User: Which surface of this capsular biosynthesis protein does the nanobody cover?

Target: MKRLVVDLDDTLTKNNPDLSYSDKEPNLPLIEKLREYKSEGFEILIQTARNMRTYQGAVGKINANTLPIIIEWLKKHDVPYDEIYVGKPWCGTEGFYIDDRAVRPSEFLSLSLEEINTLIETHK

Starting binder: EVQLVESGGGLVQPGRSLTLSCAASGFDFQNSYMGWYRQAPGKQRELVAAIGEKHNYYADSVKGRFTISRDNAKNSIYLQMNSLRPEDTALYYCAAYDYTSGREYWGQGTQVTVSS

Co-folded model of the target and the binder:
């Protein structure tokens, strides 16, 4: 099974805290690379913590208020995806995610699939 | 030294055409994602067109009038601009993301002015 689980903010979007969510600029080189992976049989799943702080983890409020904005933005920029998930646990202002299969956006951009697979195996 | 050199801008009447060129050097051109941006006075820089291997992007305002293309032998991209309108008046920038180095590069821009 070939699957990519892709973050939304500061991954599919460029980091710009001065812009509203609807006005965030797309990370076009990364999105183009996602199209290449999809053409080779990868499913693309978006998972986001967007507004988890704002709505104190109330996923129903995120579905009602945040998800329509996300869907509109993804359509506007022709972002490929097969599934989308809200409600990713927010890691706080000073936290981070630890995962043995995670790669940074910069690694995804600069490395081939074979190099990424080697990176994951080396760091187990 | 990385260089992106735009050319082909100028003053043209509405309804006419221009072709912009961007010559690239100093980075891995064949492993790069490239495009054209524009900035009108007092406005934010906006994407005009970008070229990928299987998919080209166009802003809605230019679809059907502008065409982006790439010539790997000349390390160049082009923007054919047809049916130009006064609202296309802007400074046009060539931009590249080099997947090999992870760096983004910008040209100095070429001015396009569409007026009677």
């Amino acid at each position: 099974m070939k699957r990519l689980v892709v973050d939304l903010d500061d991954t599919l979007t460029k980091n710009n805290p001065d812009l509203s969510y609807s006005d965030k600029e797309p990370n076009l080189p990364l999105i183009e690379k996602l199209r290449e992976y999809k053409s080779e049989g990868f499913e693309i799943l978006i998972q986001t913590a967007r507004n988890m702080r704002t709505y104190q983890g109330a996923v129903g409020k995120i579905n009602a208020n945040t998800l329509p904005i996300i869907i509109e933005w993804l359509k506007k920029h022709d972002v490929p995806y097969d599934e989308i998930y809200v409600g990713k646990p927010w890691c706080g202002t000073e936290g981070f995610y630890i995962d043995d299969r995670a790669v940074r956006p910069s690694e995804f951009l600069s490395l081939s699939l074979e190099e990424i697979n080697t990176l994951i195996e080396t760091h187990k | 030294e990385v260089q992106l050199v735009e050319s082909g801008g100028g003053l043209v009447q509405p309804g006419r055409s221009l072709t912009l060129s961007c010559a690239a050097s100093g980075f891995d051109f064949q492993n790069s994602y490239m495009g054209w941006y524009r900035q009108a006075p007092g406005k934010q820089r906006e994407l005009v067109a970008a070229i990928g291997e299987k998919h080209n992007y166009y802003a809605d305002s230019v679809k059907g009038r502008f065409t982006i293309s790439r010539d790997n032998a000349k390390n160049s991209i082009y923007l054919q601009m047809n049916s130009l309108r006064p609202e296309d008046t802007a400074l046009y920038y060539c931009a590249a993301y080099d997947y090999t180095s992870g760096r983004e590069y910008w040209g100095q821009g070429t001015q396009v002015t569409v007026s009677s």

Advisor: It covers a mostly helical patch where exposed leucines and a proline lie beside charged side chains. All structures and outcomes here are computed, with no measurements behind them. Numbering runs sequentially along each chain, without an antibody scheme.

User: Binder Y57, in CDR2, rests against target L28 and H77. Is Y57E predicted to be an improvement?

Advisor: Yes, a large one, making it the current lead. E57 keeps the L28 contact and hydrogen-bonds to H77, so a flexible polar group may suit this spot. Binder K54 loses a hydrogen bond to target S39, and binder E104 its salt bridge to target K14.

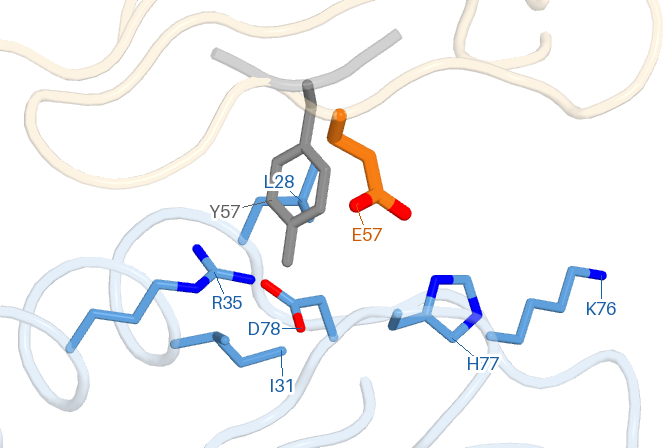
Y57E near target L28 and H77, with the old side chain gray, the new orange and target residues blue. In every panel, a dashed line is a polar contact in that particular model; the description keeps to bonds found in a majority of the models.

User: Binder K54 touches target E32 and R35, E57 bonds to H77, and Y97 in CDR3 meets P29 and L109. What verdict for K54L, E57K and Y97F?

Advisor: Unfavourable; predicted binding falls sharply. No reliable bound arrangement emerges, so no single mutation can be blamed.

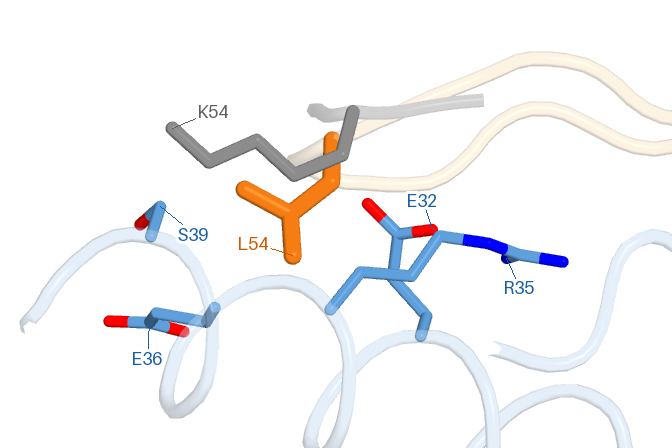
K54L overlaid on the earlier pose, near target E32 and R35.

User: Say we make only K54L and Y97F, at those same contacts. Gain, loss or no real change?

Advisor: A large predicted loss, again with uncertain docking. On this lead, the pair is harmful even without E57K.

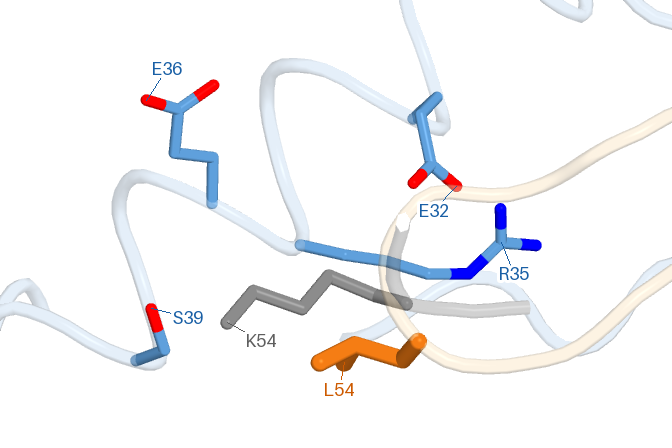
K54L placed on the earlier pose, beside target R35 and E36.

User: Binder A50 grazes target L28, while Y97 and Y99 cover P29 and L109. Would A50G, Y97N and Y99F improve things?

Advisor: No, a long step backward, with no dependable binding model. Losing a ring at 97 or Y99's hydrogen bond to the P29 backbone could contribute.

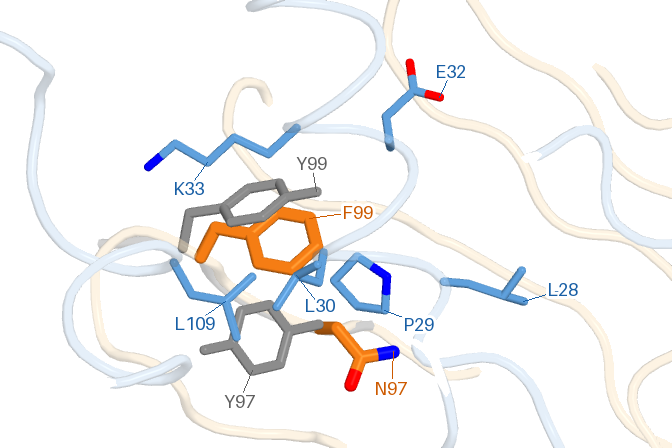
Y99F and Y97N on the earlier pose, near target P29 and L109.

User: Binder K54 and H55 share target R35, H55 bonds to D78, and E57 to H77. Your verdict on K54L, H55S and E57Y?

Advisor: Strongly unfavourable in prediction, with no settled placement. Restoring the starting tyrosine may be part of the cost.

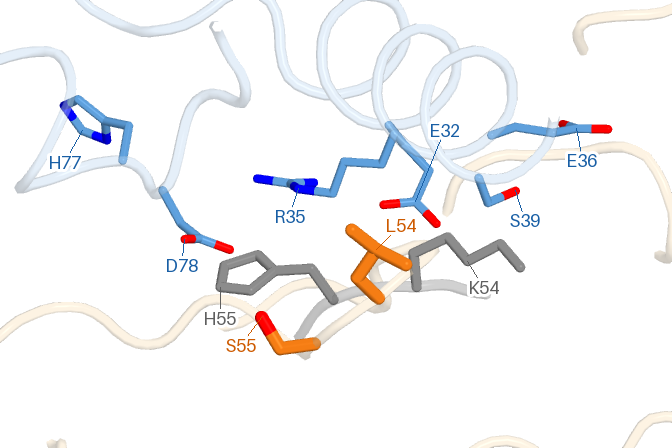
K54L and H55S on the earlier pose, near target R35 and D78.

User: Suppose E57 stays, and only K54L and H55S alter those contacts. Gain or loss?

Advisor: A predicted loss. Binder S55 hydrogen-bonds to target E32 and R35, and E57 gains a salt bridge to R35. These apparently fail to compensate for what goes, including histidine's contact with D78.

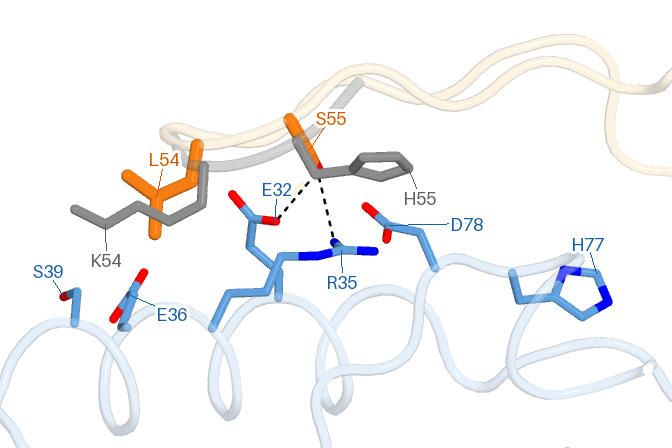
K54L and H55S beside target E32, R35 and D78.

User: Binder Y33, in CDR1, lies across target L28, P29 and E32; K54 meets E32, and Y99 meets P29. Do Y33W, K54R and Y99F beat the current lead?

Advisor: No, they are predicted to be far worse, without a trustworthy complex. Tryptophan might crowd the patch, but its effect isn't isolated.

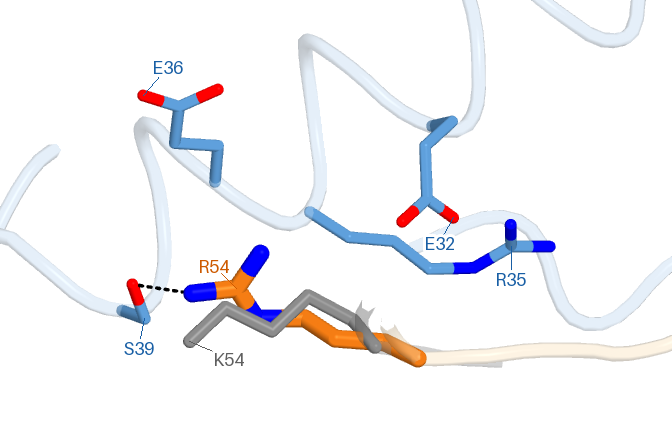
K54R near target E32, R35 and E36.

User: Binder E53 makes a backbone hydrogen bond to target E32, and Y97 touches P29 and L109. What verdict for E53K with Y97F?

Advisor: Favourable; predicted binding rises, and both enter the current lead. Each position keeps its contacts. Lysine plausibly suits the acidic target E32 and E36 better than glutamate does, though this round cannot divide the credit.

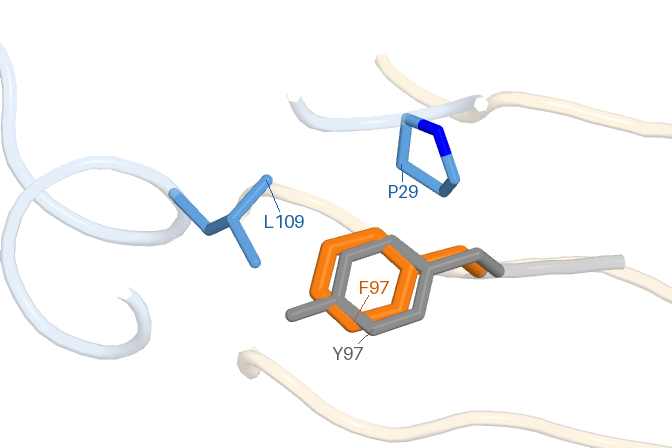
Y97F beside target P29 and L109.

User: Binder K54 now touches target E32, R35 and E36, Y99 covers P29, and G102 brushes S110. Gain or loss from K54Y, Y99L and G102K?

Advisor: A heavy predicted loss. The placement is too uncertain for contacts to explain it.

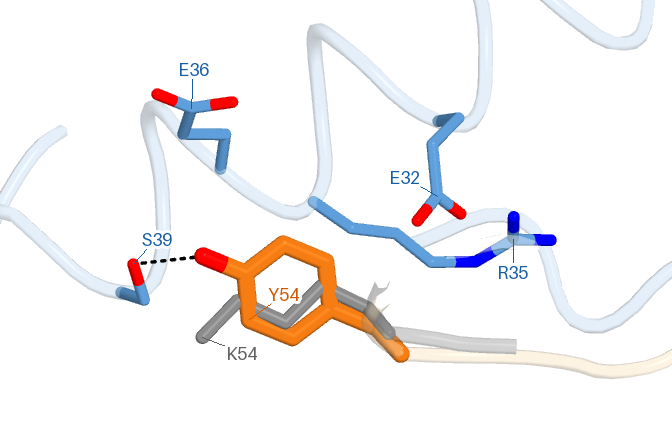
K54Y near target E32, R35 and E36.

User: Binder H55 bonds to target D78 and E57 to H77, while N56 has no stable contact. Are H55S, N56T and E57Y an improvement?

Advisor: No, a major predicted setback, with docking unresolved. Disturbing both links to that target loop may contribute.

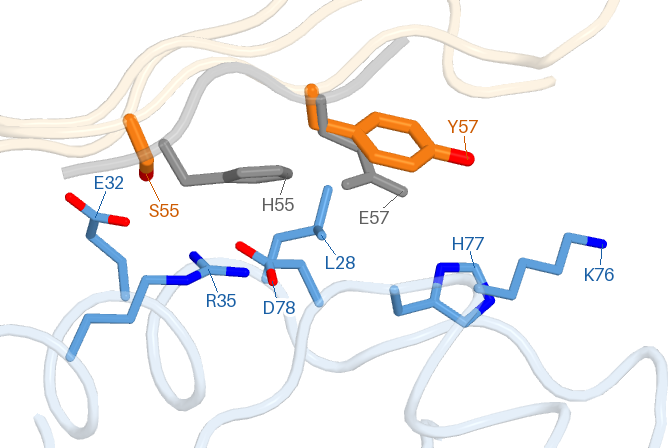
H55S and E57Y on the earlier pose, near target H77 and D78.

User: And the verdict on N56T alone, at that noncontacting position?

Advisor: Unfavourable; computed binding drops steeply. T56 makes no lasting contact either, but binder K54 loses its packing against target E32, R35 and E36. Branched threonine may distort CDR2.

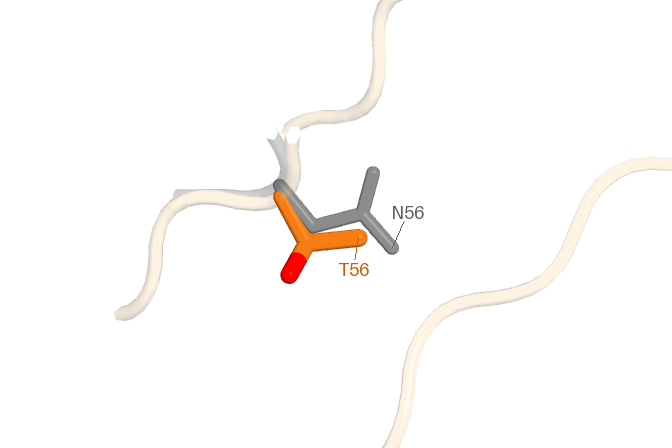
N56T, with no target residue close enough to draw.

User: Say we introduce just E57K, where glutamate touches target L28 and bonds to H77. Gain or loss?

Advisor: A predicted loss. Lysine keeps both contacts, but binder K54 stops packing against target E32 and E36, perhaps because the loop shifts.

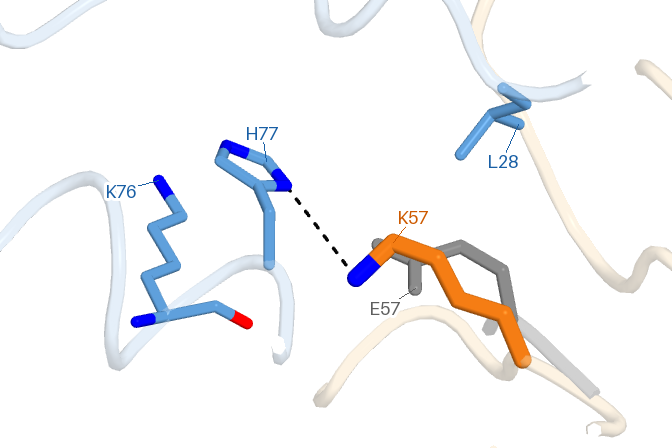
E57K beside target L28, K76 and H77.

User: Is K54L alone an improvement, replacing the lysine lying against target E32, R35 and E36?

Advisor: No, it is predicted to be roughly equal, and the current lead stays. Leucine keeps the backbone bond to E32 and rests on R35 and E36, suggesting that the charge is dispensable in this design.

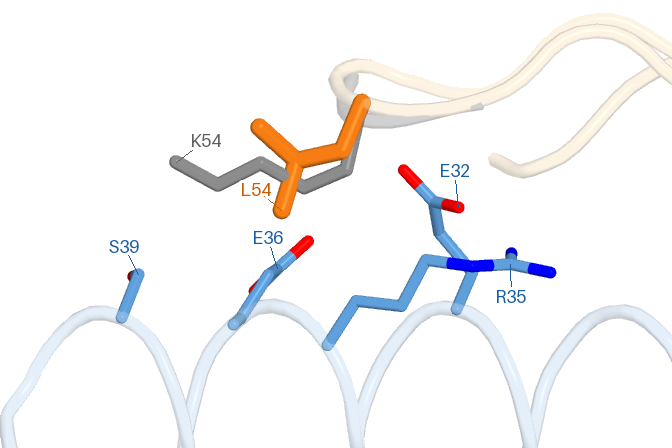
K54L beside target E32, R35 and E36.

User: What verdict for K54L and E57K together, at those same contacts?

Advisor: Neutral; predicted binding is flat, so the pair isn't kept. Binder L54 sits as in the previous round, while K57 bonds to the backbone of target K76. That may offset the cost of E57K alone.

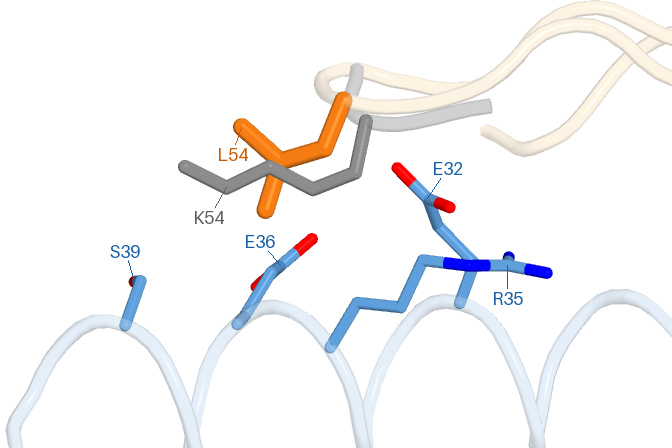
K54L near target R35, E36 and S39.

User: Binder Q30, in CDR1, has no regular partner; K54 lies on the target's E32 helix, and E57 bonds to H77. Gain or loss from Q30S, K54L and E57Q?

Advisor: A predicted gain, and all three join the current lead. Binder Q57 hydrogen-bonds to target D78, while H55 trades its D78 bond for a backbone bond to E32. Glutamine can donate a hydrogen bond to aspartate, which glutamate would repel. That is a plausible cause, since K54L alone is neutral, but Q30S may also contribute.

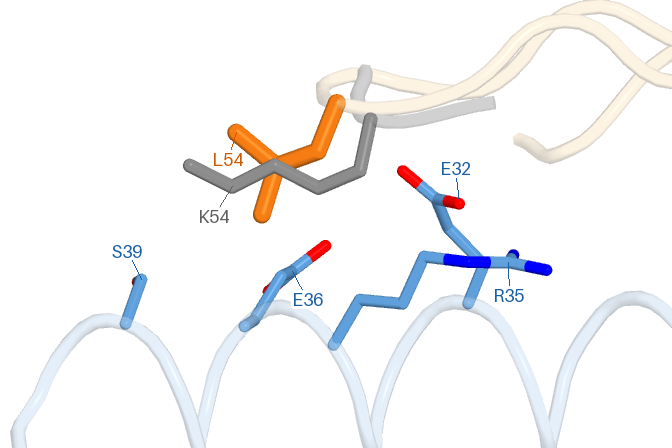
K54L alongside target E32, R35 and E36.

User: Binder Y33 and Y99 both touch target P29. Would Y33W with Y99R be an improvement?

Advisor: No, predicted binding is far poorer, with no convincing fit. Enlarging one ring and swapping the other for a charge may spoil the packing around the proline.

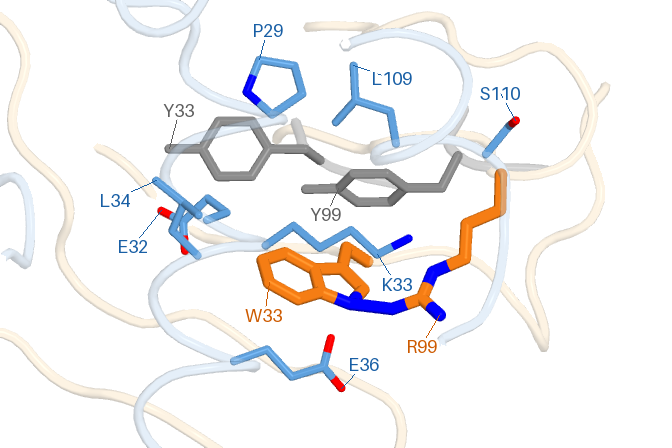
Y99R and Y33W near target P29, E32 and L109.

User: Binder Y33 and F97 share target P29, and L54 rests on R35 and E36. Your verdict on Y33I, L54N and F97L?

Advisor: Very unfavourable in the model, which finds no clear placement. Removing two aromatic rings may leave the nonpolar patch poorly covered.

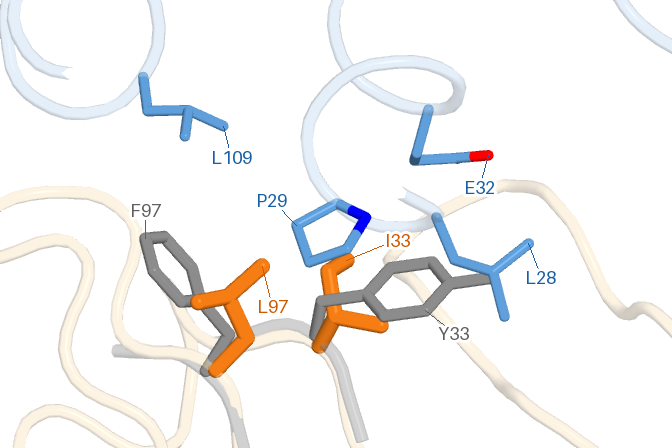
Y33I and F97L on the earlier pose, near target L28, P29 and L109.

User: Binder Q57 bonds to target D78. Say we make Q57N: gain or loss?

Advisor: A large predicted loss. N57 only skims target L28, R35 and H77, and binder H55 switches its bond from E32 back to D78. One carbon shorter, the amide probably cannot reach D78.

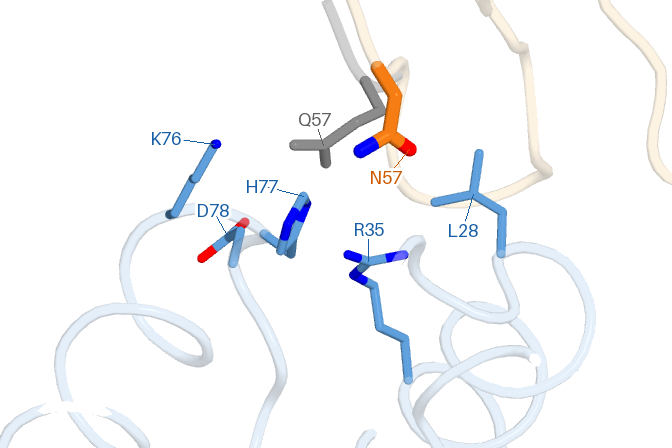
Q57N near target H77 and D78.

User: Binder Y33 covers target L28, P29 and E32, while H55 meets E32, R35 and D78. Do Y33F and H55Y improve on the current lead?

Advisor: No, a big predicted step backward. F33 keeps its contacts, but Y55 bonds to target D78 and binder Q57 loses that partner. The larger ring at 55 may displace the glutamine, although Y33F could also matter.

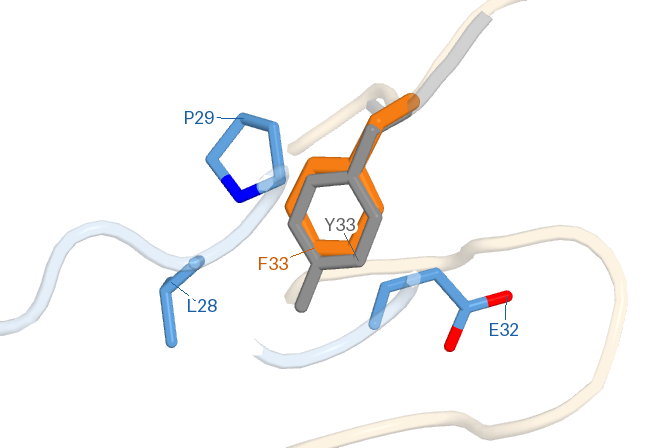
Y33F beside target L28, P29 and E32.

User: Which design ranks highest overall?

Advisor: The one carrying Q30S, E53K, K54L, Y57Q and Y97F, predicted to bind far better than the start, with a confidently modelled interface: EVQLVESGGGLVQPGRSLTLSCAASGFDFSNSYMGWYRQAPGKQRELVAAIGKLHNQYADSVKGRFTISRDNAKNSIYLQMNSLRPEDTALYYCAAFDYTSGREYWGQGTQVTVSS

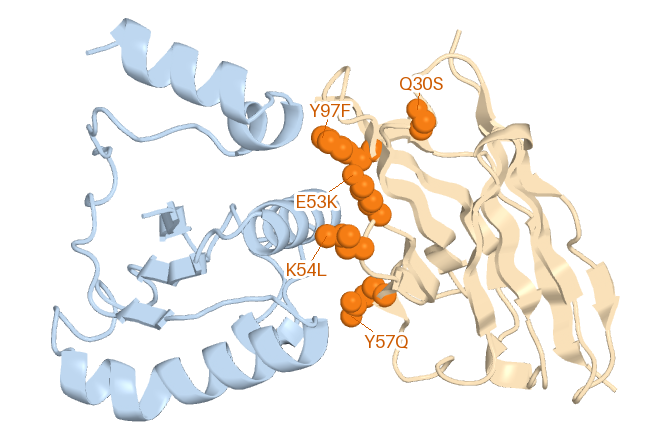
The final complex, with the target pale blue, the binder pale orange and side chains differing from the start as orange spheres.

User: What does this target want from a binder?

Advisor: The predictions favour aromatic rings at binder 33, 97 and 99, with framework L47, covering target L28, P29 and L109. Variants with tryptophan at 33 or a missing ring fare badly, though always alongside other mutations.

In CDR2, they favour backbone hydrogen bonds from binder 53 to 55 onto target E32. Lysine appears to suit 53, and leucine or lysine can then serve at 54. Context matters: L54 with F97 fares badly alongside E53, yet is tolerated with K53. Histidine is preferred at 55, and 57 does best with a polar side chain long enough to reach target H77 or D78, glutamine in the top design.

The predictions argue against tyrosine or the shorter asparagine at 57, and against threonine at 56, where asparagine seems to support the loop without steadily touching the target.